Mutations in a minibinder against Mu-like prophage protein gpG

Target, Mu-like prophage protein gpG: MSVEFQGEFLEKLRRVNKAAFLNRCIGQVGVIAVNFSKERFVQKNWADRNREAWAPRKRRARGSILVRSARLKRSIRKIAQGSYYVFIGTDVPYAQIHNEGGNINKTVRIKAHTRRTSPRRTRDSRGRYQRNEGGGSTQNVRAHTRRMNFTMPKRQFLGESALLNRRIERFLSRELDNEISRNS

Starting minibinder: MRLTVRVLSVSIDAPDVEAAAAEARATGDLDEEEVEALARRVRDRRRRLADGDEDGYYVPLFIRLSR

Here is the predicted structure of the unmutated complex.
């Protein structure tokens, strides 16, 4: 996606040092993109020309990959920046499946560990819950493998967006006007 | 001037940073300086981590202000 700036903006740009101006602005352009991405997590939507709500999260009983949206939100940052460009991303392993959706079908290794079992409730012949006589127990779980196979809905937070582009355009226009005023 | 916004799927789970950089060059979406900036960031991360369990970046968004 590309946006061409109009003639009035270009005429103003000739009145300043273009290289210095764009270099000053690219850092804040990156911040705008990071903040736009973080807003998706607050609003639970993607925002382009229209807003698209994320699928609600389902509680999973067991064996599910734990996706921590708060960790992912905090991890979004400028990965790399140069004179006229910026890369936005994250180092959280599940970020790609969150952003794009898709299927996960892999075998994972589970290290040996201990776990605590929950007390069980049982019903008598009248349907009443029986009183548990104690808490759960501790079990040793040997090292093993488990297959993970599930589908994740797309919950987009980074990508091309008309709304993001409009925010960047407004910022650049305001900064250019300020630069001209500062030099006059 | 042109504001360029691209979606890039640069998953750097690969053990070879140069292969990832070569793939980005082959798409034609990045110039040489941009590729090197990303590759340097990946090399710096791997140097700090000491093992491969936390070695990836997901970088789906690239923004350029064209000259």
């Amino acid at each position: 996606m590309s946006v061409e700036f109009q003639g009035e903006f270009l005429e103003k740009l000739r009145r300043v040092n273009k290289a210095a101006f764009l270099n000053r602005c690219i850092g804040q352009v990156g911040v705008i993109a990071v903040n736009f991405s973080k807003e998706r997590f607050v609003q639970k939507n993607w925002a382009d020309r229209n807003r698209e709500a994320w699928a609600p999260r389902k509680r999973r009983a067991r064996g599910s990959i734990l996706v921590r949206s708060a960790r992912l939100k905090r991890s979004i940052r400028k990965i790399a920046q140069g004179s006229y460009y910026v890369f936005i991303g994250t180092d959280v392993p599940y970020a790609q499946i969150h952003n794009e959706g898709g299927n996960i079908n892999k075998t994972v290794r589970i290290k040996a560990h201990t776990r605590r079992t929950s007390p069980r409730r049982t019903r008598d012949s009248r349907g009443r819950y029986q009183r548990n006589e104690g808490g759960g127990s501790t079990q040793n779980v040997r090292a093993h493998t488990r297959r993970m196979n599930f589908t994740m809905p797309k919950r987009q937070f980074l990508g091309e967006s008309a709304l993001l582009n409009r925010r960047i355009e407004r910022f650049l226009s305001r900064e250019l006007d300020n630069e001209i005023s500062r030099n006059s | 001037m042109r504001l360029t916004v691209r979606v890039l799927s640069v998953s750097i789970d690969a053990p070879d940073v140069e292969a990832a950089a070569a793939e980005a060059r082959a798409t034609g979406d990045l110039d040489e300086e941009e590729v090197e900036a990303l590759a340097r960031r990946v090399r710096d991360r791997r140097r700090r981590l000491a093992d491969g369990d936390e070695d990836g970046y997901y970088v789906p968004l690239f923004i350029r202000l064209s000259r």

Every structure and binding change below was predicted by a computational model, and none was measured.

Mutant 1. Variant p.Ile63Arg + p.Arg67Phe on the binder; predicted affinity decreased sharply relative to the starting design, which remained the incumbent. Binder Ile63, in the second strand, had packed against target Val29 and paired its backbone with target Val86, while the terminal Arg67 had rested on target Tyr84. The mutant could not be placed reliably on the target. A charge among hydrophobic side chains was a likely cause, although the mutations were not separated.

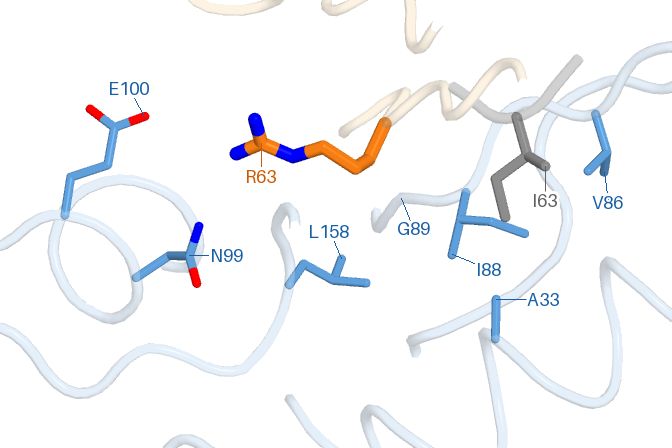
Binder p.Ile63Arg overlaid on the earlier pose near target Ala33, Val86 and Ile88, with the old side chain gray, the new one orange and target residues blue. These views use one predicted model apiece and draw its polar contacts as dashes; the discussion ignores those that don't recur across predictions.

Mutant 2. Annotation for p.Arg45Ile + p.Tyr58Phe: predicted affinity-enhancing, and both mutations were carried forward. In the binder's second helix, Ile45 gave up a salt bridge to target Asp91 but still touched it, and no longer put a positive charge beside target Arg77. Binder Arg48 took over both the bridge and the like-charge pairing. Loop residue 58 lost its hydrogen bonds to target Thr90, Asn99 and Glu100 and settled against target Ile79. Hydrophobic packing may have outweighed those bonds, but neither mutation could be credited alone.

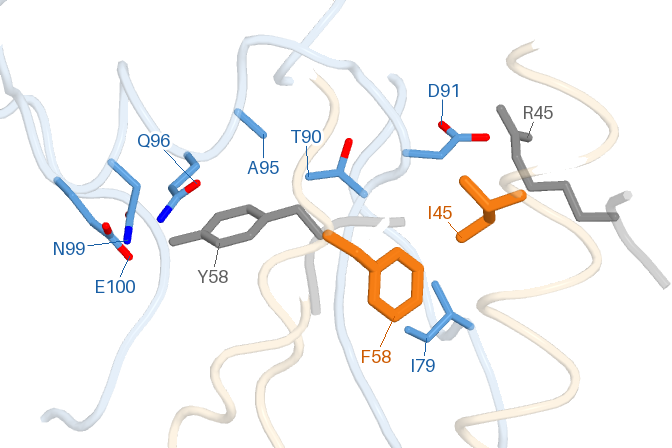
Binder p.Arg45Ile + p.Tyr58Phe with target Ile79, Thr90, Asp91, Asn99 and Glu100.

Mutant 3. Against gpG, the p.Met1Gln variant was predicted to be a worse binder than the incumbent, and was dropped. Binder Met1 had nestled among target Phe5, Phe9, Leu13 and Leu22, with a backbone hydrogen bond to Phe5. Gln1 only grazed target Leu10 and Lys18. Glutamine is similar in length to methionine, so its polar amide was probably what suited this oily patch poorly.

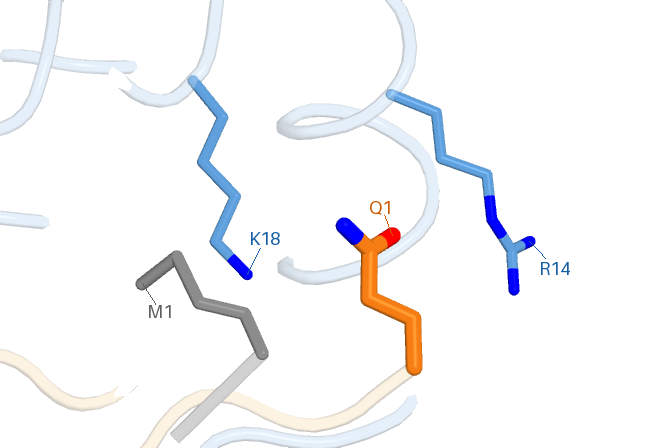
Binder p.Met1Gln near target Arg14 and Lys18, with the old binder overlaid on the new pose.

Mutant 4. Variant p.Ile63Gly + p.Leu65Gln on the binder; modelled affinity fell far below that of the incumbent, which was retained. Both residues lay in the second strand, where Ile63 had contacted target Val29 and Val86, and Leu65 had contacted target Leu22, Ile26 and Leu172. No dependable binding arrangement emerged. Removing one side chain and making the other polar presumably stripped the strand of its hydrophobic anchorage.

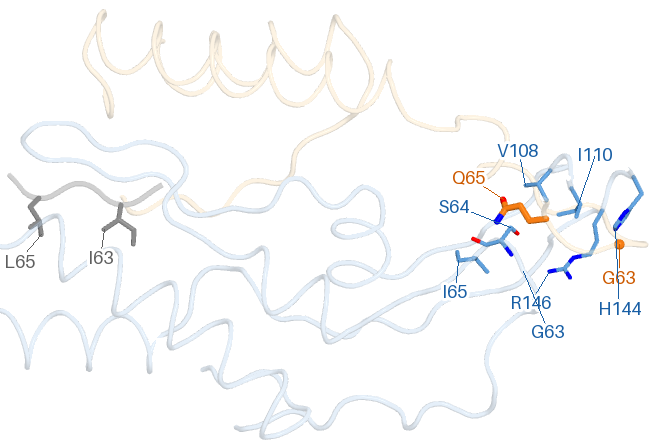
Binder p.Ile63Gly + p.Leu65Gln superposed on the earlier pose, with target Val108, Ile110, His144 and Arg146.

Mutant 5. Annotation for p.Arg6Ala + p.Ala37Arg: strongly affinity-reducing in the prediction, and not kept. Arg6, in the binder's first strand, had been marginal to the interface, whereas Ala37, in the second helix, had sat against target Tyr85. Neither replacement held a stable contact. Nearby packing shifted, with binder Glu34 leaving target Tyr85 and binder Arg41 leaving target Ile79. This suggested that the long, charged Arg37 had displaced the helix, though a contribution from Ala6 remained possible.

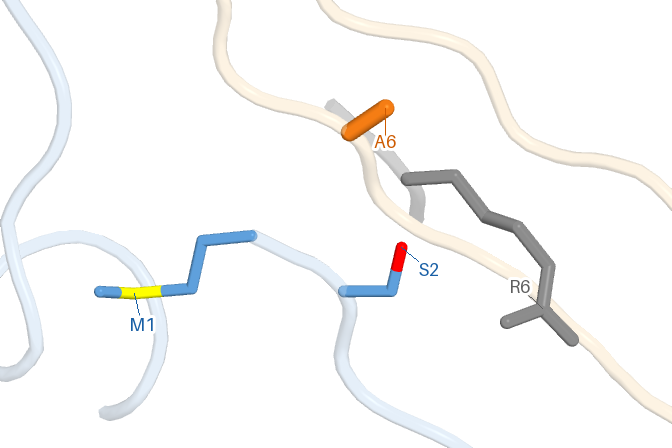
Binder p.Arg6Ala near target Met1 and Ser2, with the old binder superposed on the new pose.

Mutant 6. The p.Ile63Phe variant was computed to be a far worse binder than the incumbent, and was discarded. Where isoleucine had fitted against target Val29 and Val86, phenylalanine left the whole binder without a trustworthy placement. Since this mutation came alone, hydrophobicity appeared insufficient at position 63. The site probably favored the size and shape of isoleucine, whose branched side chain also suits a strand.

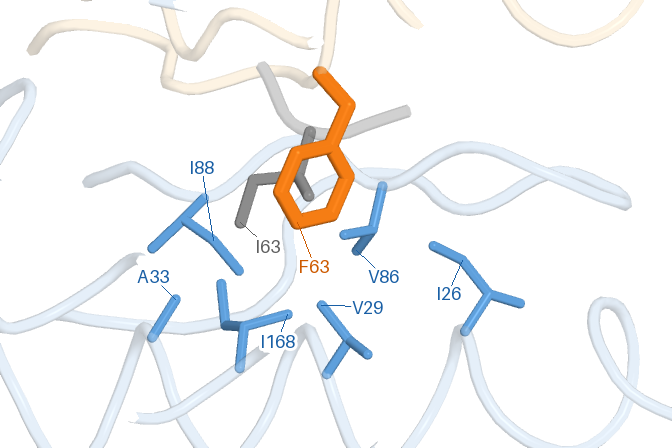
Binder p.Ile63Phe overlaid on the earlier pose among target Ile26, Val29, Val86 and Ile88.

Mutant 7. Variant p.Phe58Val + p.Leu61Val on the binder; predicted affinity decreased, and the incumbent stood. Val58 scarcely reached target Ile79. In the second strand, Val61 kept the backbone hydrogen bond to target Ile88 and packed against target Ile88 and Leu158, but lost target Gly159. Shorter reach at either position could have accounted for the decline.

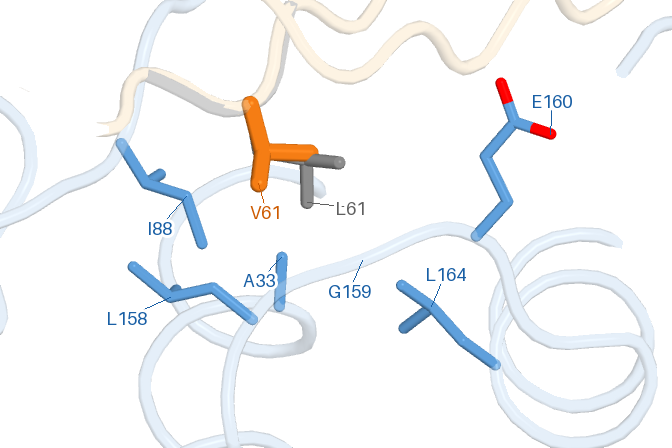
Binder p.Leu61Val with target Ile88, Leu158 and Gly159.

Mutant 8. Annotation for p.Leu8Met + p.Phe58Ala: predicted affinity-reducing, leaving the incumbent unchanged. Binder Leu8 had leaned on target Phe87 from a loop, but Met8 only brushed the ring. Ala58 lost target Ile79 and made just a glancing contact with target Thr90. Each mutation thinned a hydrophobic contact, and their shares in the result were unresolved.

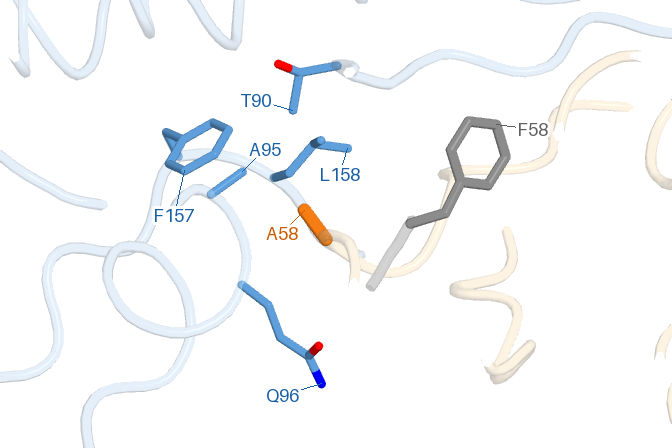
Binder p.Phe58Ala near target Thr90, Ala95 and Gln96, with the old binder overlaid on the new pose.

Mutant 9. Against gpG, the p.Leu61Asp + p.Arg67Pro variant was predicted to be a better binder than the incumbent, and replaced it. Asp61 preserved the backbone pairing with target Ile88 and the contacts with target Leu158 and Gly159, and added a hydrogen bond to the Gly159 backbone. At the binder's end, Arg67 had by now only skimmed target Lys18, whereas Pro67 lay against target Lys18, Leu22 and Tyr84. A carboxylate can accept a bond from a backbone amide, and proline offers a compact nonpolar ring, so either or both may have helped.

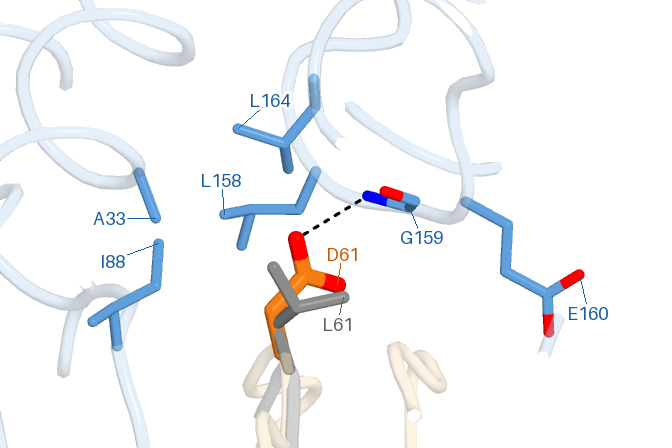
Binder p.Leu61Asp with target Ile88, Leu158, Gly159 and Glu160.

Mutant 10. Variant p.Val59Phe on the binder; computed affinity decreased steeply relative to the incumbent, which was kept. Val59, in the loop before the second strand, had packed against target Gln96. Phe59 lost that contact and hardly met target Thr90 and Leu158, while binder Leu8 came away from target Phe87. The ring was probably too bulky for the space valine had occupied.

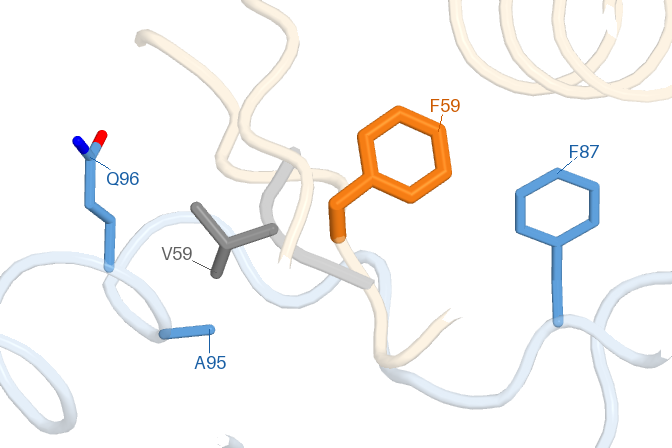
Binder p.Val59Phe with target Phe87, Ala95 and Gln96.

Mutant 11. Annotation for p.Ala37Met: predicted affinity-enhancing, and the mutant became the incumbent. Alanine had reached only target Tyr85, but methionine extended from the second helix across target Ala80, Tyr85 and Phe87. Binder Arg64 also gained contact with that tyrosine. A flexible, uncharged side chain seemed to suit this aromatic surface, where the arginine of mutant 5 had found no steady hold.

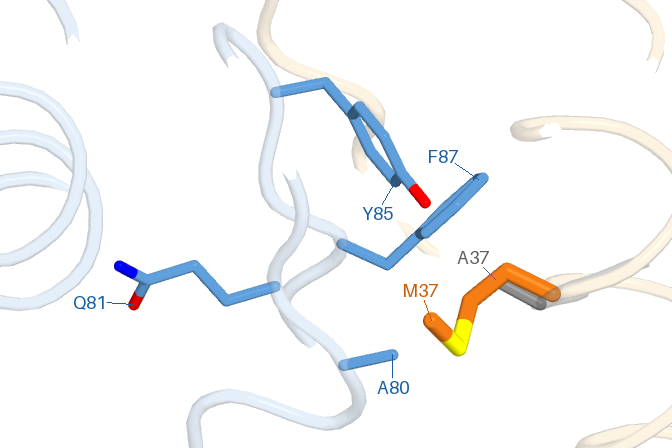
Binder p.Ala37Met with target Ala80, Gln81, Tyr85 and Phe87.

Mutant 12. The p.Asp51Pro + p.Phe58Leu variant was modelled as a much worse binder than the incumbent, and was set aside. Binder loop residue 51 lost only a faint contact with target Lys111, and Leu58 retained target Ile79 while adding target Asp91. However, binder Met37 parted from target Phe87, and binder Leu49 from target Pro93. Proline may have strained the loop and moved the adjoining helix, although loss of the ring at 58 could also have mattered.

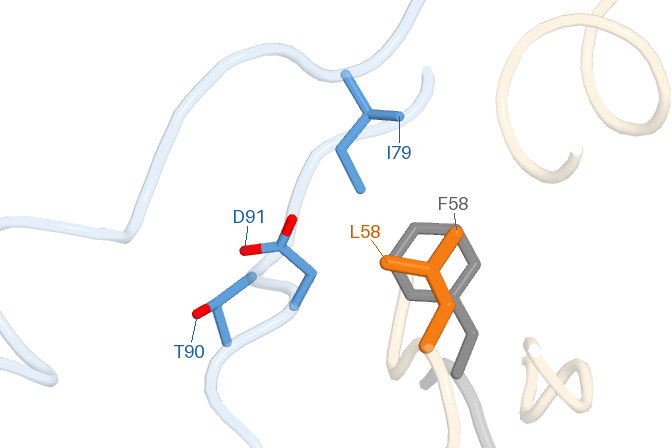
Binder p.Phe58Leu with target Ile79, Thr90 and Asp91.

Mutant 13. Variant p.Leu8Ile on the binder; expected affinity decreased greatly, so the incumbent stayed. Ile8 made only a weak approach to target Phe87, on which leucine had rested, and binder Met37 lost the same ring. The two isomers differ in where they branch, so the result pointed to a requirement for shape as well as hydrophobicity.

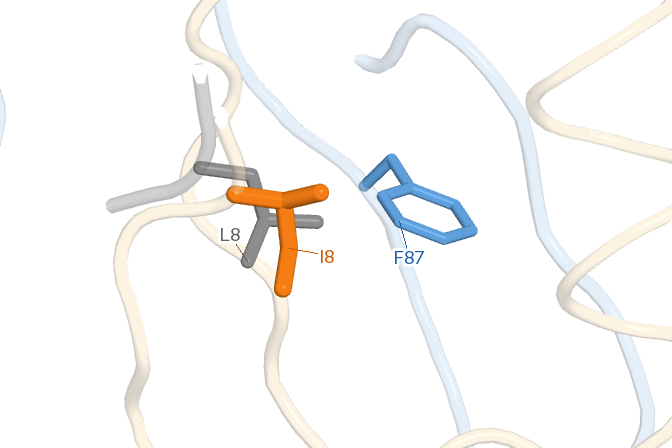
Binder p.Leu8Ile beside target Phe87.

Mutant 14. Annotation for p.Asp61Ala + p.Phe62Tyr: predicted to be strongly affinity-reducing, and not carried forward. Ala61 still paired with target Ile88, but lost target Leu158 and Gly159, including the hydrogen bond to the latter. Tyr62 contacted target Tyr85 and Phe87 as phenylalanine had. The contacts thus implicated position 61, without excluding a cost from the added hydroxyl at 62.

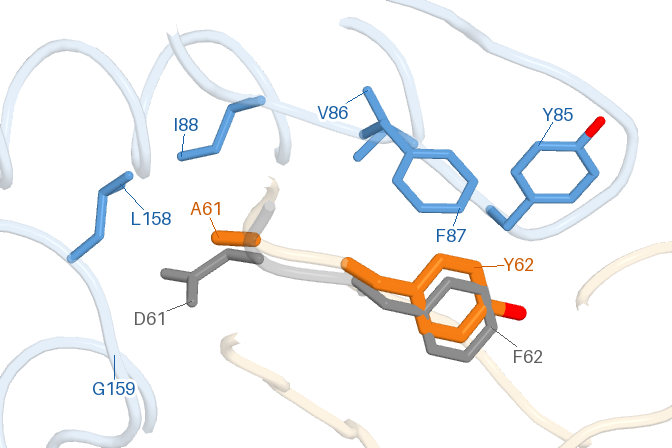
Binder p.Asp61Ala + p.Phe62Tyr with target Tyr85, Phe87, Ile88, Leu158 and Gly159.

Mutant 15. Against gpG, the p.Arg48Lys variant was predicted to be a far worse binder than the incumbent, and was rejected. From the second helix, lysine formed a salt bridge to target Asp91 and lay near target Arg77, just as arginine had. Arginine spreads its charge more widely and offers more hydrogen bond donors, but the contacts did not explain so large a loss.

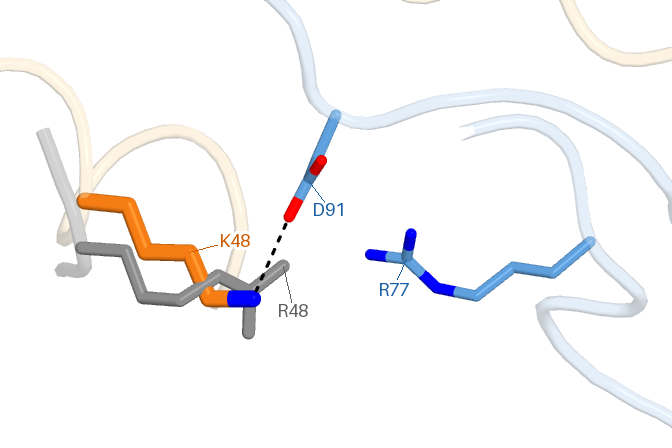
Binder p.Arg48Lys with target Arg77 and Asp91.

Mutant 16. Variant p.Asp53Arg + p.Leu65Pro on the binder; modelled affinity dropped sharply, and the incumbent held. Binder Asp53 had formed a salt bridge from its loop to target Arg109. Binder Leu65 had touched target Ile26 and Leu172 and paired its backbone with target Tyr84. The mutant gave no reliable complex. Charge reversal could have repelled the target arginine, and proline, lacking an amide hydrogen, could have broken the strand pairing.

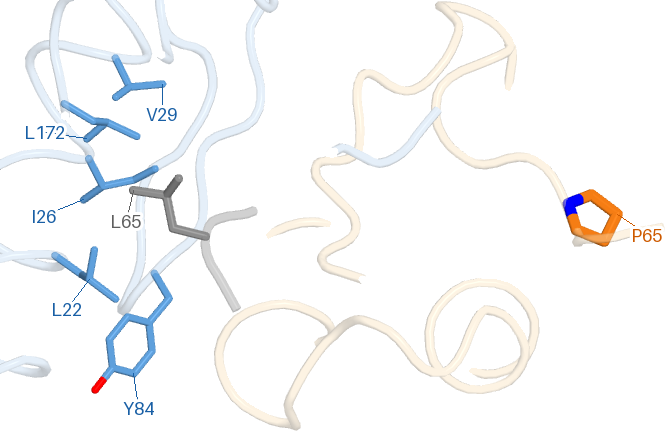
Binder p.Leu65Pro superposed on the earlier pose near target Leu22, Ile26, Tyr84 and Leu172.

Mutant 17. Annotation for p.Val5Phe + p.Val59Ala: severely affinity-reducing as computed, and neither mutation was kept. Binder Val5, in the first strand, had shared a backbone hydrogen bond with target Met1, and binder Val59 had contacted target Gln96. The mutant's position on the target was too uncertain to assign contacts. Crowding at 5 and lost packing at 59 were both plausible causes.

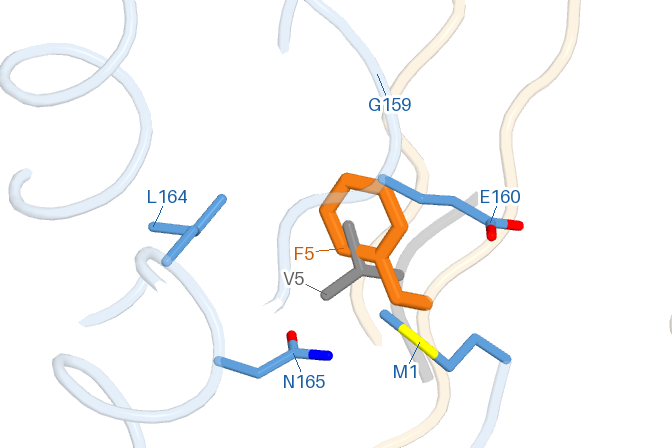
Binder p.Val5Phe with target Met1, Glu160, Leu164 and Asn165.

Mutant 18. The p.Leu38Val variant was predicted to be a worse binder than the incumbent, and was not retained. Val38, in the second helix, still touched target Phe87, and binder Glu34 now reached that ring too. The shorter side chain may have covered it less snugly, but the contacts gave no clear explanation.

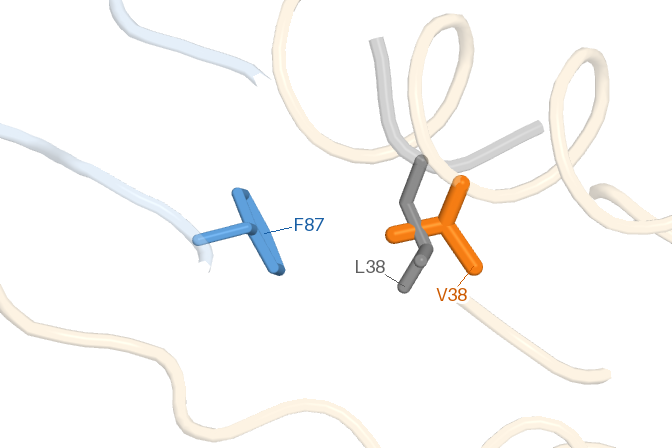
Binder p.Leu38Val beside target Phe87.

The best design overall was mutant 11, carrying p.Ala37Met + p.Arg45Ile + p.Tyr58Phe + p.Leu61Asp + p.Arg67Pro. It was predicted to bind far better than the starting design, and its interface was modelled with confidence.

Final minibinder: MRLTVRVLSVSIDAPDVEAAAAEARATGDLDEEEVEMLARRVRDIRRRLADGDEDGYFVPDFIRLSP

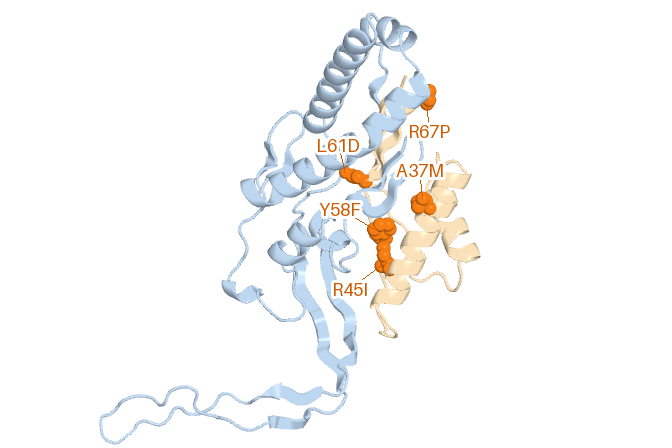
The whole final complex, with the target pale blue, the binder pale orange and side chains that differ from the start as orange spheres.

The predictions favored a binder that paired both strands with the target backbone, the first along target Met1 to Phe5 and the second along target Tyr84 to Ile88. Hydrophobic side chains supported this pairing: binder Met1 in the patch around target Phe5 and Phe9, binder Ile63 on target Val86, and binder Leu65 against target Ile26 and Leu172. Aspartate at binder position 61, bonded to target Gly159, and proline at 67 were favored as a pair.

Over target Tyr85 and Phe87, the predictions favored closely fitted nonpolar side chains, namely binder Leu8, Met37 and Leu38, with Phe62 alongside. Near target Ile79 and Asp91, they favored binder Ile45 and Phe58, introduced together, and arginine over lysine at 48. Valine remained the preferred residue at binder position 59.

Single mutations argued against a polar side chain at binder position 1, aromatic bulk at 59 or 63, and branching next to the backbone at 8 or 38. Paired mutations argued, less firmly, against arginine at 37 or 53, smaller side chains at 58, alanine at 61, and glutamine or proline at 65. Even conservative exchanges could carry a large predicted cost on this target.